# Side-chain changes in a minibinder against ribosome hibernation promoting factor

The target is ribosome hibernation promoting factor from Dictyoglomus, possibly a single domain of it. Its site consists mostly of β-strands, with hydrophobic side chains flanked by charged ones.

Target sequence: MQINYVSKNVNITDNLQQYAEKKLSRLSRFFDNIENIEVLFSEEDWKDGSKRHRVEVTIKANGRIIKASEANQDFRTSIDLVVDKLETQLKRLKEKLVDKDRRAESIKEILAEKEVEEKPQVVKVKRFLLKPMDVEEAILQMELLGHDFFIFRDAETDRIGVVYKRKDGKYGLIIGEEE

Starting binder, 75 residues: GRFRFRFIGLDGDEEEKKELLKKVQDRVNRILEENPDYSEEQREEILILAAMIIAMIAMGATKEEVEEEVEIYLQ

A model of the two together, with the target as the first chain:
């Protein structure tokens, strides 16, 4: 289990990182296949002029992405609250995997296996940035990875796209757009 | 403006998928409207999670499965 800490315009002490690590490491007791955890610390302005201390945690587990966010008067409180949310989410995910959505689970295990490096790597954890590509390339990536769907940024429209395998053997496309 | 997902070239069993799609779209739009201070990165993260659930819809996930994923990922 590898945890990467990131901050935006705020200095994070070693003591705070150790606190977060202690709390987050307990999540592995509930779920064996936690691959990556990314923790983002940020400050944000609230309507009353006060500053809120936000902690956003993204977990990649068994090919799925689980995210929780909390903002409060201090980072320790936000960490406590976000860990509680993540614990609930991981327990639900574990129950779902035992119930065996075999198709989705197989895809996510393959993704997890490919994205998990053999070495302890802390240099860069790829955030949720979508690679720009056209639909044809997205289909090729999906097939190369052996997956039933693939999420990408459509280079032609600059919108989120999903390609997927239909039951009839053809490819489907879903485009996200703002109106 | 509101965010939406649209199937391109889909076959004829769209009615149930449209209802599920609407539920995901409504939740996404509520989150984004309630958090106007989200950065582009934060907005994109929400949209990626929604896209994952929408892929499940496209591949035949049941109403109960979709609702559970929404509760897990789009809180």

The binder's strand pairs with a target strand through backbone hydrogen bonds, from binder R4, R6 and I8 to target E177, I175 and L173. Its second helix lies across target F149, I151, Y164 and I174.

Every structure and effect described here is a prediction, and none rests on a binding measurement. Each design is made from and compared with the reference, meaning the best design so far, initially the starting binder. All changes are in the binder.

## Design 1: A58L

Binder A58, in the second helix, rests against target Y164. With leucine there, predicted binding is reduced. No reliable pose emerges, so crowding by the larger side chain is only a possible explanation.

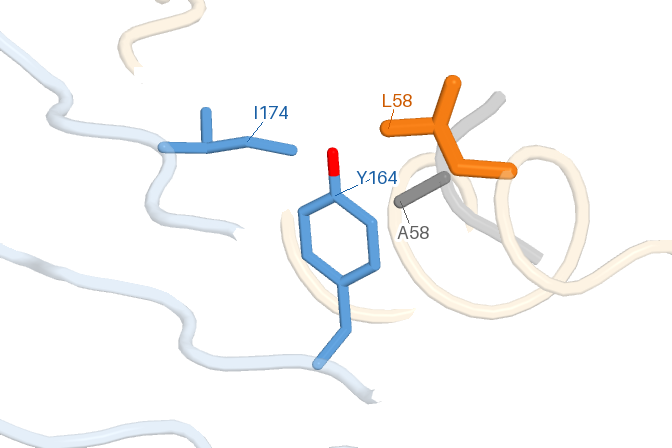
A58L near target Y164 and I174, with the old side chain gray, the new one orange and target residues blue. The close-ups each come from a single predicted structure, whose polar contacts are dashed; the text counts only contacts that most of the models share.

## Design 2: R2G

Binder R2, in the loop before the strand, shares a backbone hydrogen bond with target E179. Glycine is computed to be unfavorable, and the binder's placement becomes uncertain. Glycine could form the same bond, but its flexibility may loosen this end of the strand pairing.

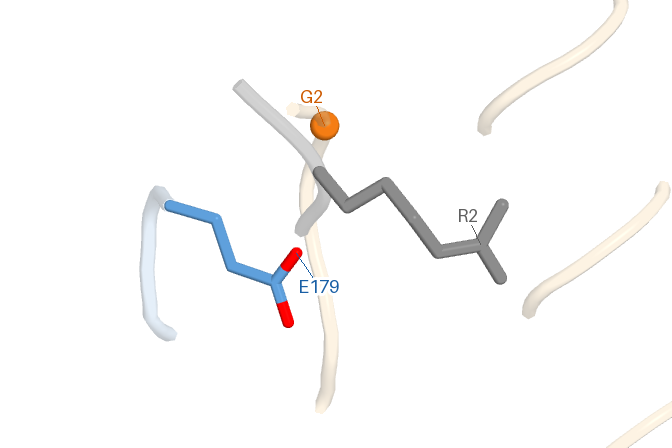
R2G beside target E179.

## Design 3: E45F+A58L

In the second helix, binder E45 grazes target R127, while A58 meets target Y164. The pair is expected to reduce affinity. The modelled complex is too uncertain to interpret, but A58L is unfavorable alone and could account for the result.

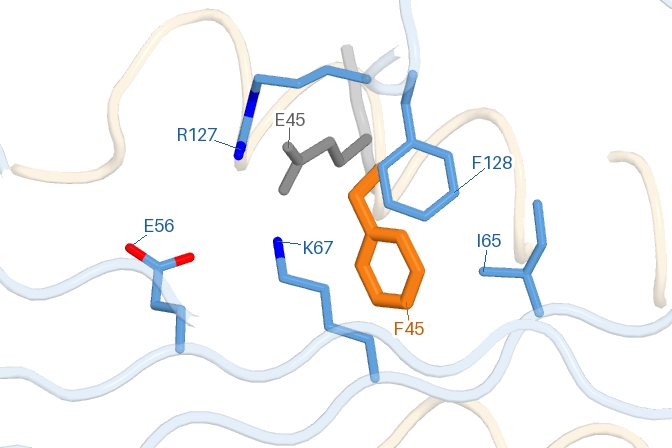
E45F overlaid on the reference pose, near target E56, I65, K67, R127 and F128.

## Design 4: F5I+L49Y

Binder F5 extends from the strand onto target I174 and G176, whereas L49, in the second helix, has no consistent target contact. Predicted binding is much weaker, with no dependable pose. Losing the broad aromatic ring may weaken the strand's packing, though the tyrosine could also contribute.

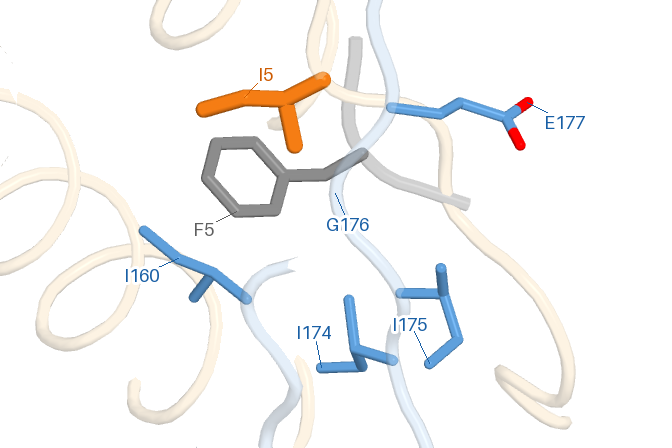
F5I overlaid on the reference pose, near target I160 and I174 through E177.

## Design 5: F5K+E69R

Lysine replaces the binder ring that covers target I174 and G176. Arginine replaces E69, a third-helix residue without a regular target partner. The combination is predicted to be severely damaging, and no clear binding mode results. A charge on this nonpolar patch is plausibly costly, but the two changes are not separated.

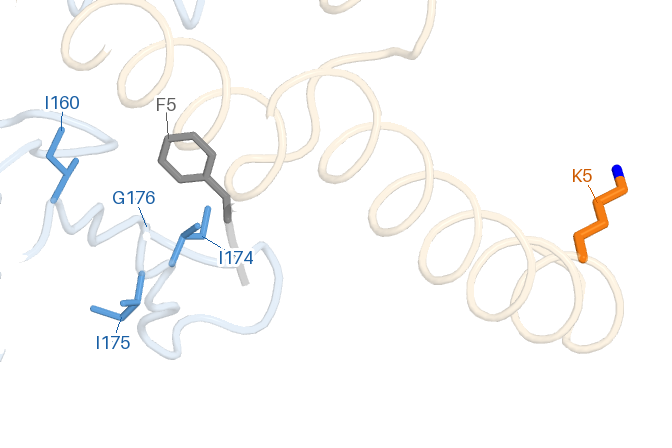
F5K overlaid on the reference pose, near target I160, I174, I175 and G176.

## Design 6: E44I

Binder E44, in the second helix, forms a salt bridge with target R153. Isoleucine is computed to be strongly unfavorable. There is no trustworthy pose to inspect, but a hydrocarbon side chain cannot pair with arginine's charge, which suggests that the bridge helps locate the helix.

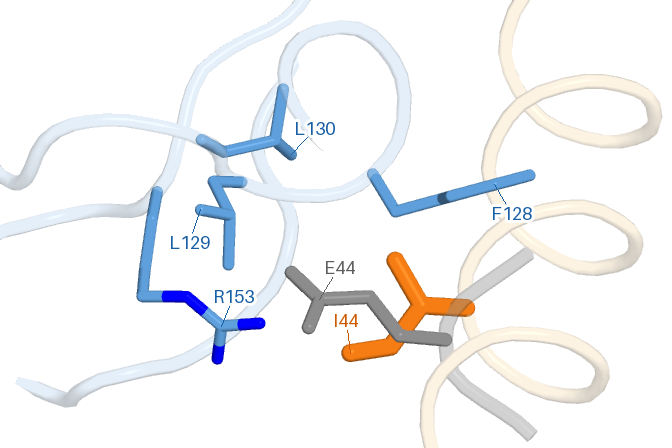
E44I among target F128, L129, L130 and R153.

## Design 7: E45F+A51L

Binder E45 only brushes target R127, and A51, further along the same helix, sits on target I151. Predicted binding is improved, and this design becomes the reference.

L51 reaches target I160, G161, V162 and I174, while F45 finds no stable partner. The binder shifts, bringing its E44, L47 and I48 onto target I160, G176 and I151 respectively, although its F3 and F5 give up some packing. Leucine probably fills hydrophobic space that alanine leaves empty, but neither change is tested alone.

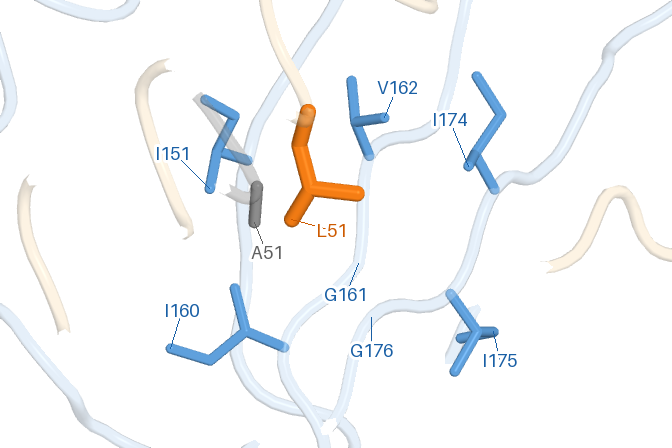
A51L among target I151, I160, G161, V162 and I174.

## Design 8: I54M

Binder I54, in the second helix, lies against target I174. Methionine is expected to enhance affinity and is carried into the new reference.

M54 touches the same residue, but the pose adjusts. Binder G9 gains a backbone hydrogen bond to target R166, and binder A55 meets target F149. Meanwhile, binder F7 and I8 lose their packing against target Y164 and I175, respectively. The flexible, unbranched methionine may let the helix settle more comfortably.

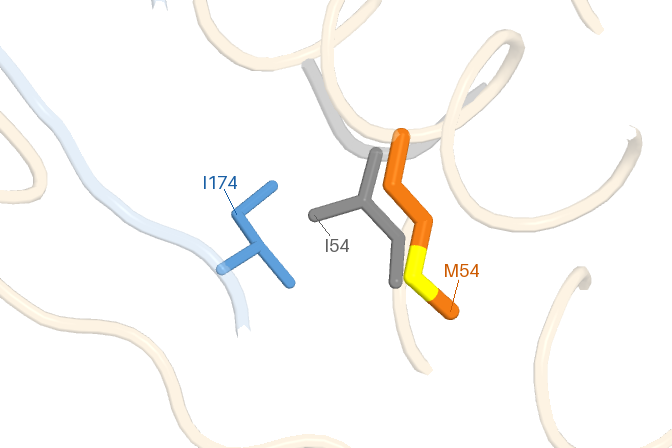
I54M beside target I174.

## Design 9: F5A+M54I

Alanine replaces binder F5, seen here against target I174 and G176, while binder M54, also on target I174, reverts to isoleucine. Predicted binding is weaker.

A5 only skims the target strand, and I54 keeps its partner. The shifted pose restores the packing of binder F7 and I8 but loses the hydrogen bond from binder G9. The reversion undoes a favorable change, so the cost of removing the ring is unclear.

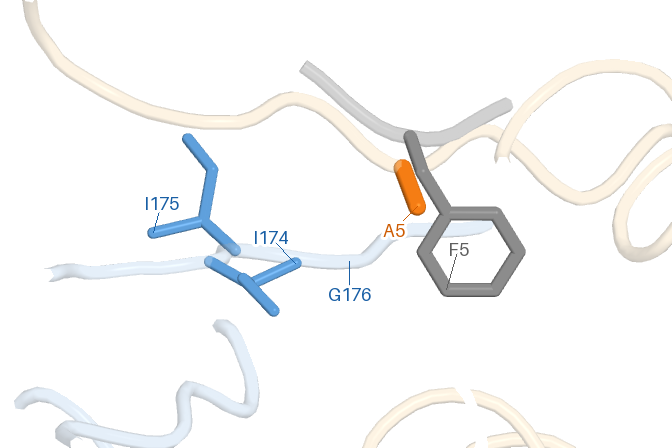
F5A near target I174, I175 and G176, with the reference binder overlaid on the new pose.

## Design 10: R2E

This change reverses the charge of binder R2, whose backbone bonds to target E179. Predicted binding is essentially unchanged, and the reference keeps arginine. E2 preserves the hydrogen bond. Together with R2G, this suggests that backbone behavior matters more here than charge.

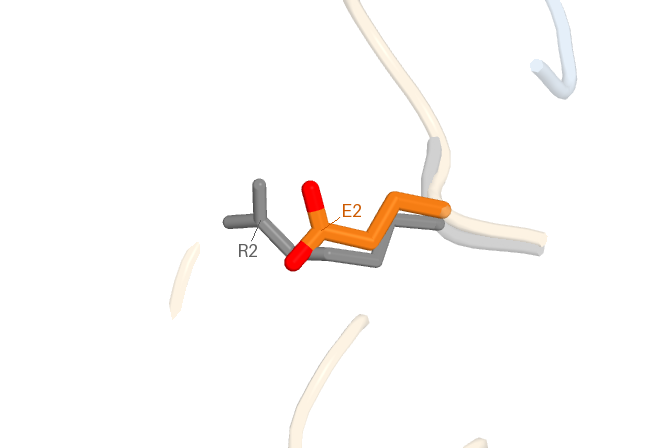
R2E with the reference binder overlaid on the new pose and no target residue close enough to draw.

## Design 11: R4M+L51V

Binder R4 pairs with the backbone of target E177 and leans on target E179. Binder L51 covers target I160, G161, V162 and I174. Together, the changes are expected to reduce affinity sharply.

M4 retains the arginine's contacts. V51 touches target I151 but no longer reaches G161 or I174, and binder L47 leaves target I160. Valine's shorter reach is the likelier cause.

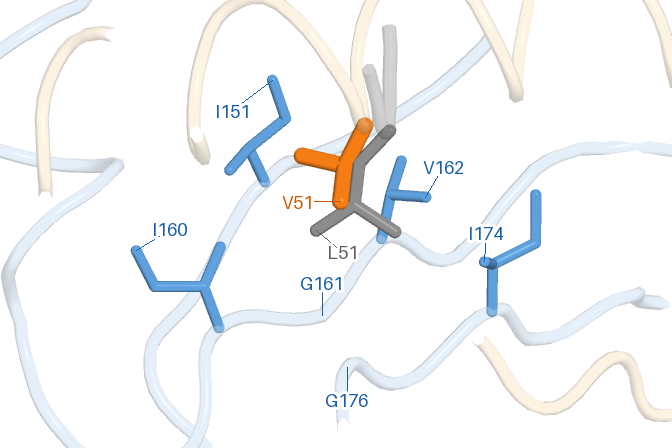
L51V among target I151, I160, G161, V162 and I174.

## Design 12: R43L+L51I

In the second helix, binder R43 makes a salt bridge with target E178, and L51 occupies the patch around target V162. This design is computed to be highly unfavorable.

L43 loses the bridge and has no lasting target contact. I51 keeps leucine's partners and adds target I151, yet the binder moves and its A55 leaves target F149. The missing bridge, isoleucine's β-branched shape, which suits helices less well, or both may be responsible.

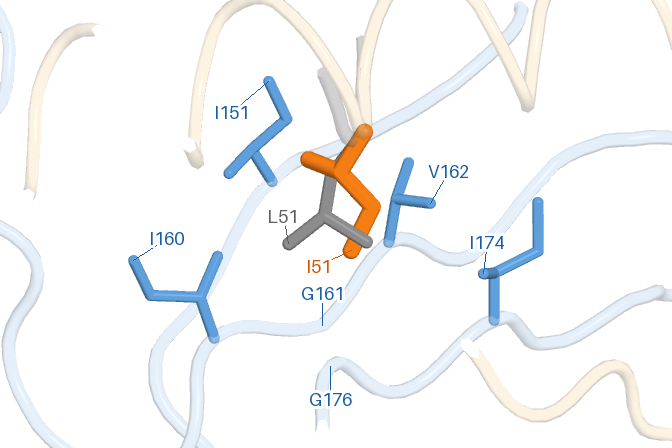
L51I near target I151, I160, V162 and I174, with the reference binder overlaid on the new pose.

## Design 13: I46V+L47M

Of these second-helix neighbors, binder I46 has no persistent target contact, while L47 lies on target I160 and G176. The pair is predicted to be tolerated, with no clear gain, and is not kept. V46 stays out of the interface, and M47 retains leucine's contacts while adding target E177. The two hydrophobic side chains seem to do similar work at position 47.

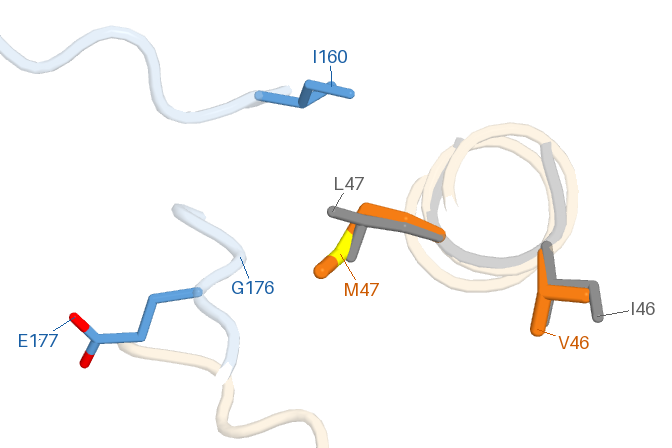
I46V+L47M with target I160, G176 and E177, and the reference binder overlaid on the new pose.

## Design 14: F5L+L51V

Both binder side chains become smaller: F5, on target I174 and G176, and L51, on target I160, G161, V162 and I174. Predicted binding is greatly reduced.

L5 makes only glancing contact with the target strand, and V51 holds just target V162. The pose shifts, and a new salt bridge from binder R6 to target E177 apparently cannot compensate. Thinner packing from both strand and helix is the likely reason.

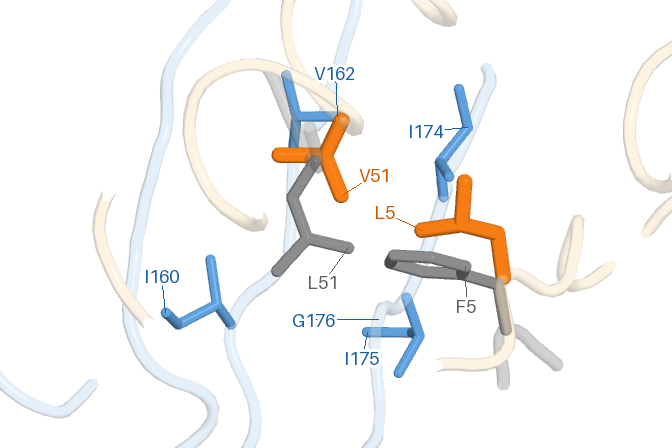
F5L+L51V near target I160, V162, I174 and G176, with the reference binder overlaid on the new pose.

## Design 15: L49I+M56K

Binder L49 and M56 both lie in the second helix, and neither touches the target consistently. The changes are predicted to be advantageous, and both enter the reference.

I49 remains off the interface, while K56 lies against target F149. In the adjusted pose, binder D11 gains packing and a salt bridge with target R166. Lysine's long chain and terminal charge can both suit an aromatic ring, but the benefit could also come from I49 or the repositioning.

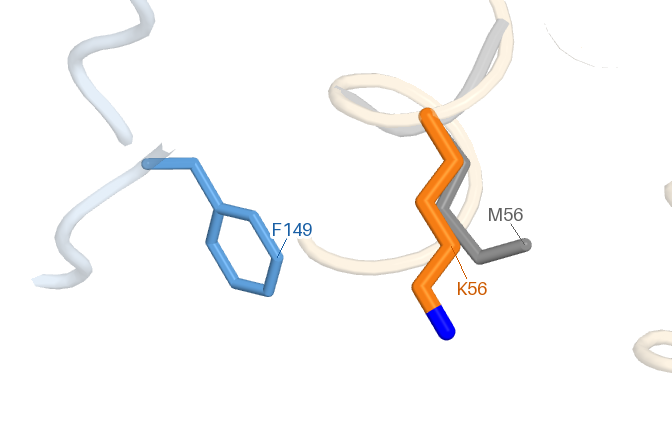
M56K beside target F149, with the reference binder overlaid on the new pose.

## Design 16: R2K+D26H

Binder R2 bonds through its backbone to target E179, and D26, in the first helix, lacks a regular target partner. Predicted binding is about the same, so the reference stands. Although the pose moves, K2 keeps the bond and H26 gains no contact, again suggesting that position 2 works through its backbone.

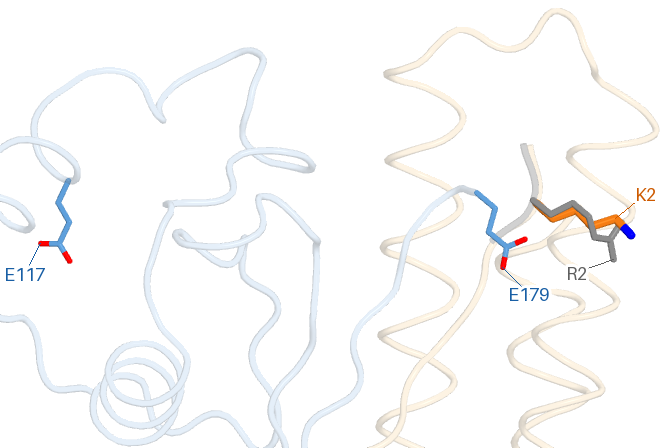
R2K near target E117 and E179.

## Design 17: F7I

Binder F7, on the strand, contacts target I174. Isoleucine is computed to be roughly neutral and is not adopted. I7 reaches the same residue in a shifted pose, so this contact may need hydrophobic bulk without requiring a ring.

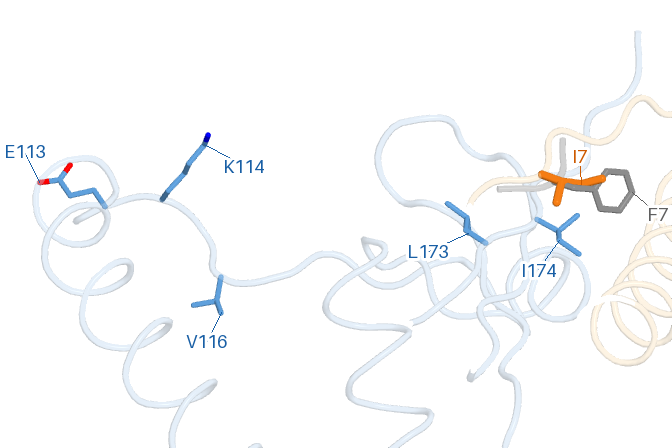
F7I near target E113, K114, V116, L173 and I174.

## The resulting binder

The best overall is design 15, which carries E45F+L49I+A51L+I54M+M56K. Its predicted binding is much stronger than that of the starting binder, and its interface is modelled with confidence.

Final sequence: GRFRFRFIGLDGDEEEKKELLKKVQDRVNRILEENPDYSEEQREFILIIALMIMAKIAMGATKEEVEEEVEIYLQ

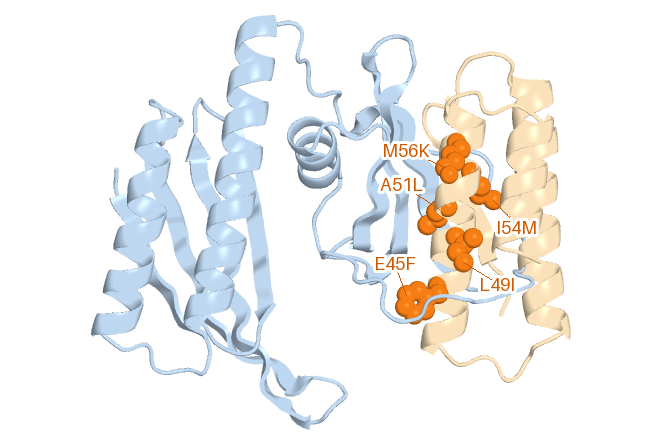
The whole final complex, with the target pale blue, the binder pale orange and side chains that differ from the start as orange spheres.

## What this target wants from a binder

The predictions favor a binder strand whose backbone pairs with target L173 through E179. Binder position 2 accepts either charge, but glycine is disfavored. Position 7 accepts phenylalanine or isoleucine. Phenylalanine is the safest choice at position 5, where every replacement is computed to be unfavorable, though always alongside another change.

On the second helix, the predictions favor hydrophobic side chains that reach the patch formed by target I160, V162 and I174: leucine at 51, methionine at 54, and leucine or methionine at 47. Around them, the favored design places binder K56 against target F149 and the small A58 against target Y164. It also pairs binder E44 with target R153, and binder R43 with target E178.

Single changes argue against isoleucine at binder position 44 and leucine at 58. Paired changes argue, less directly, against valine or isoleucine at 51 and against losing the charge at 43.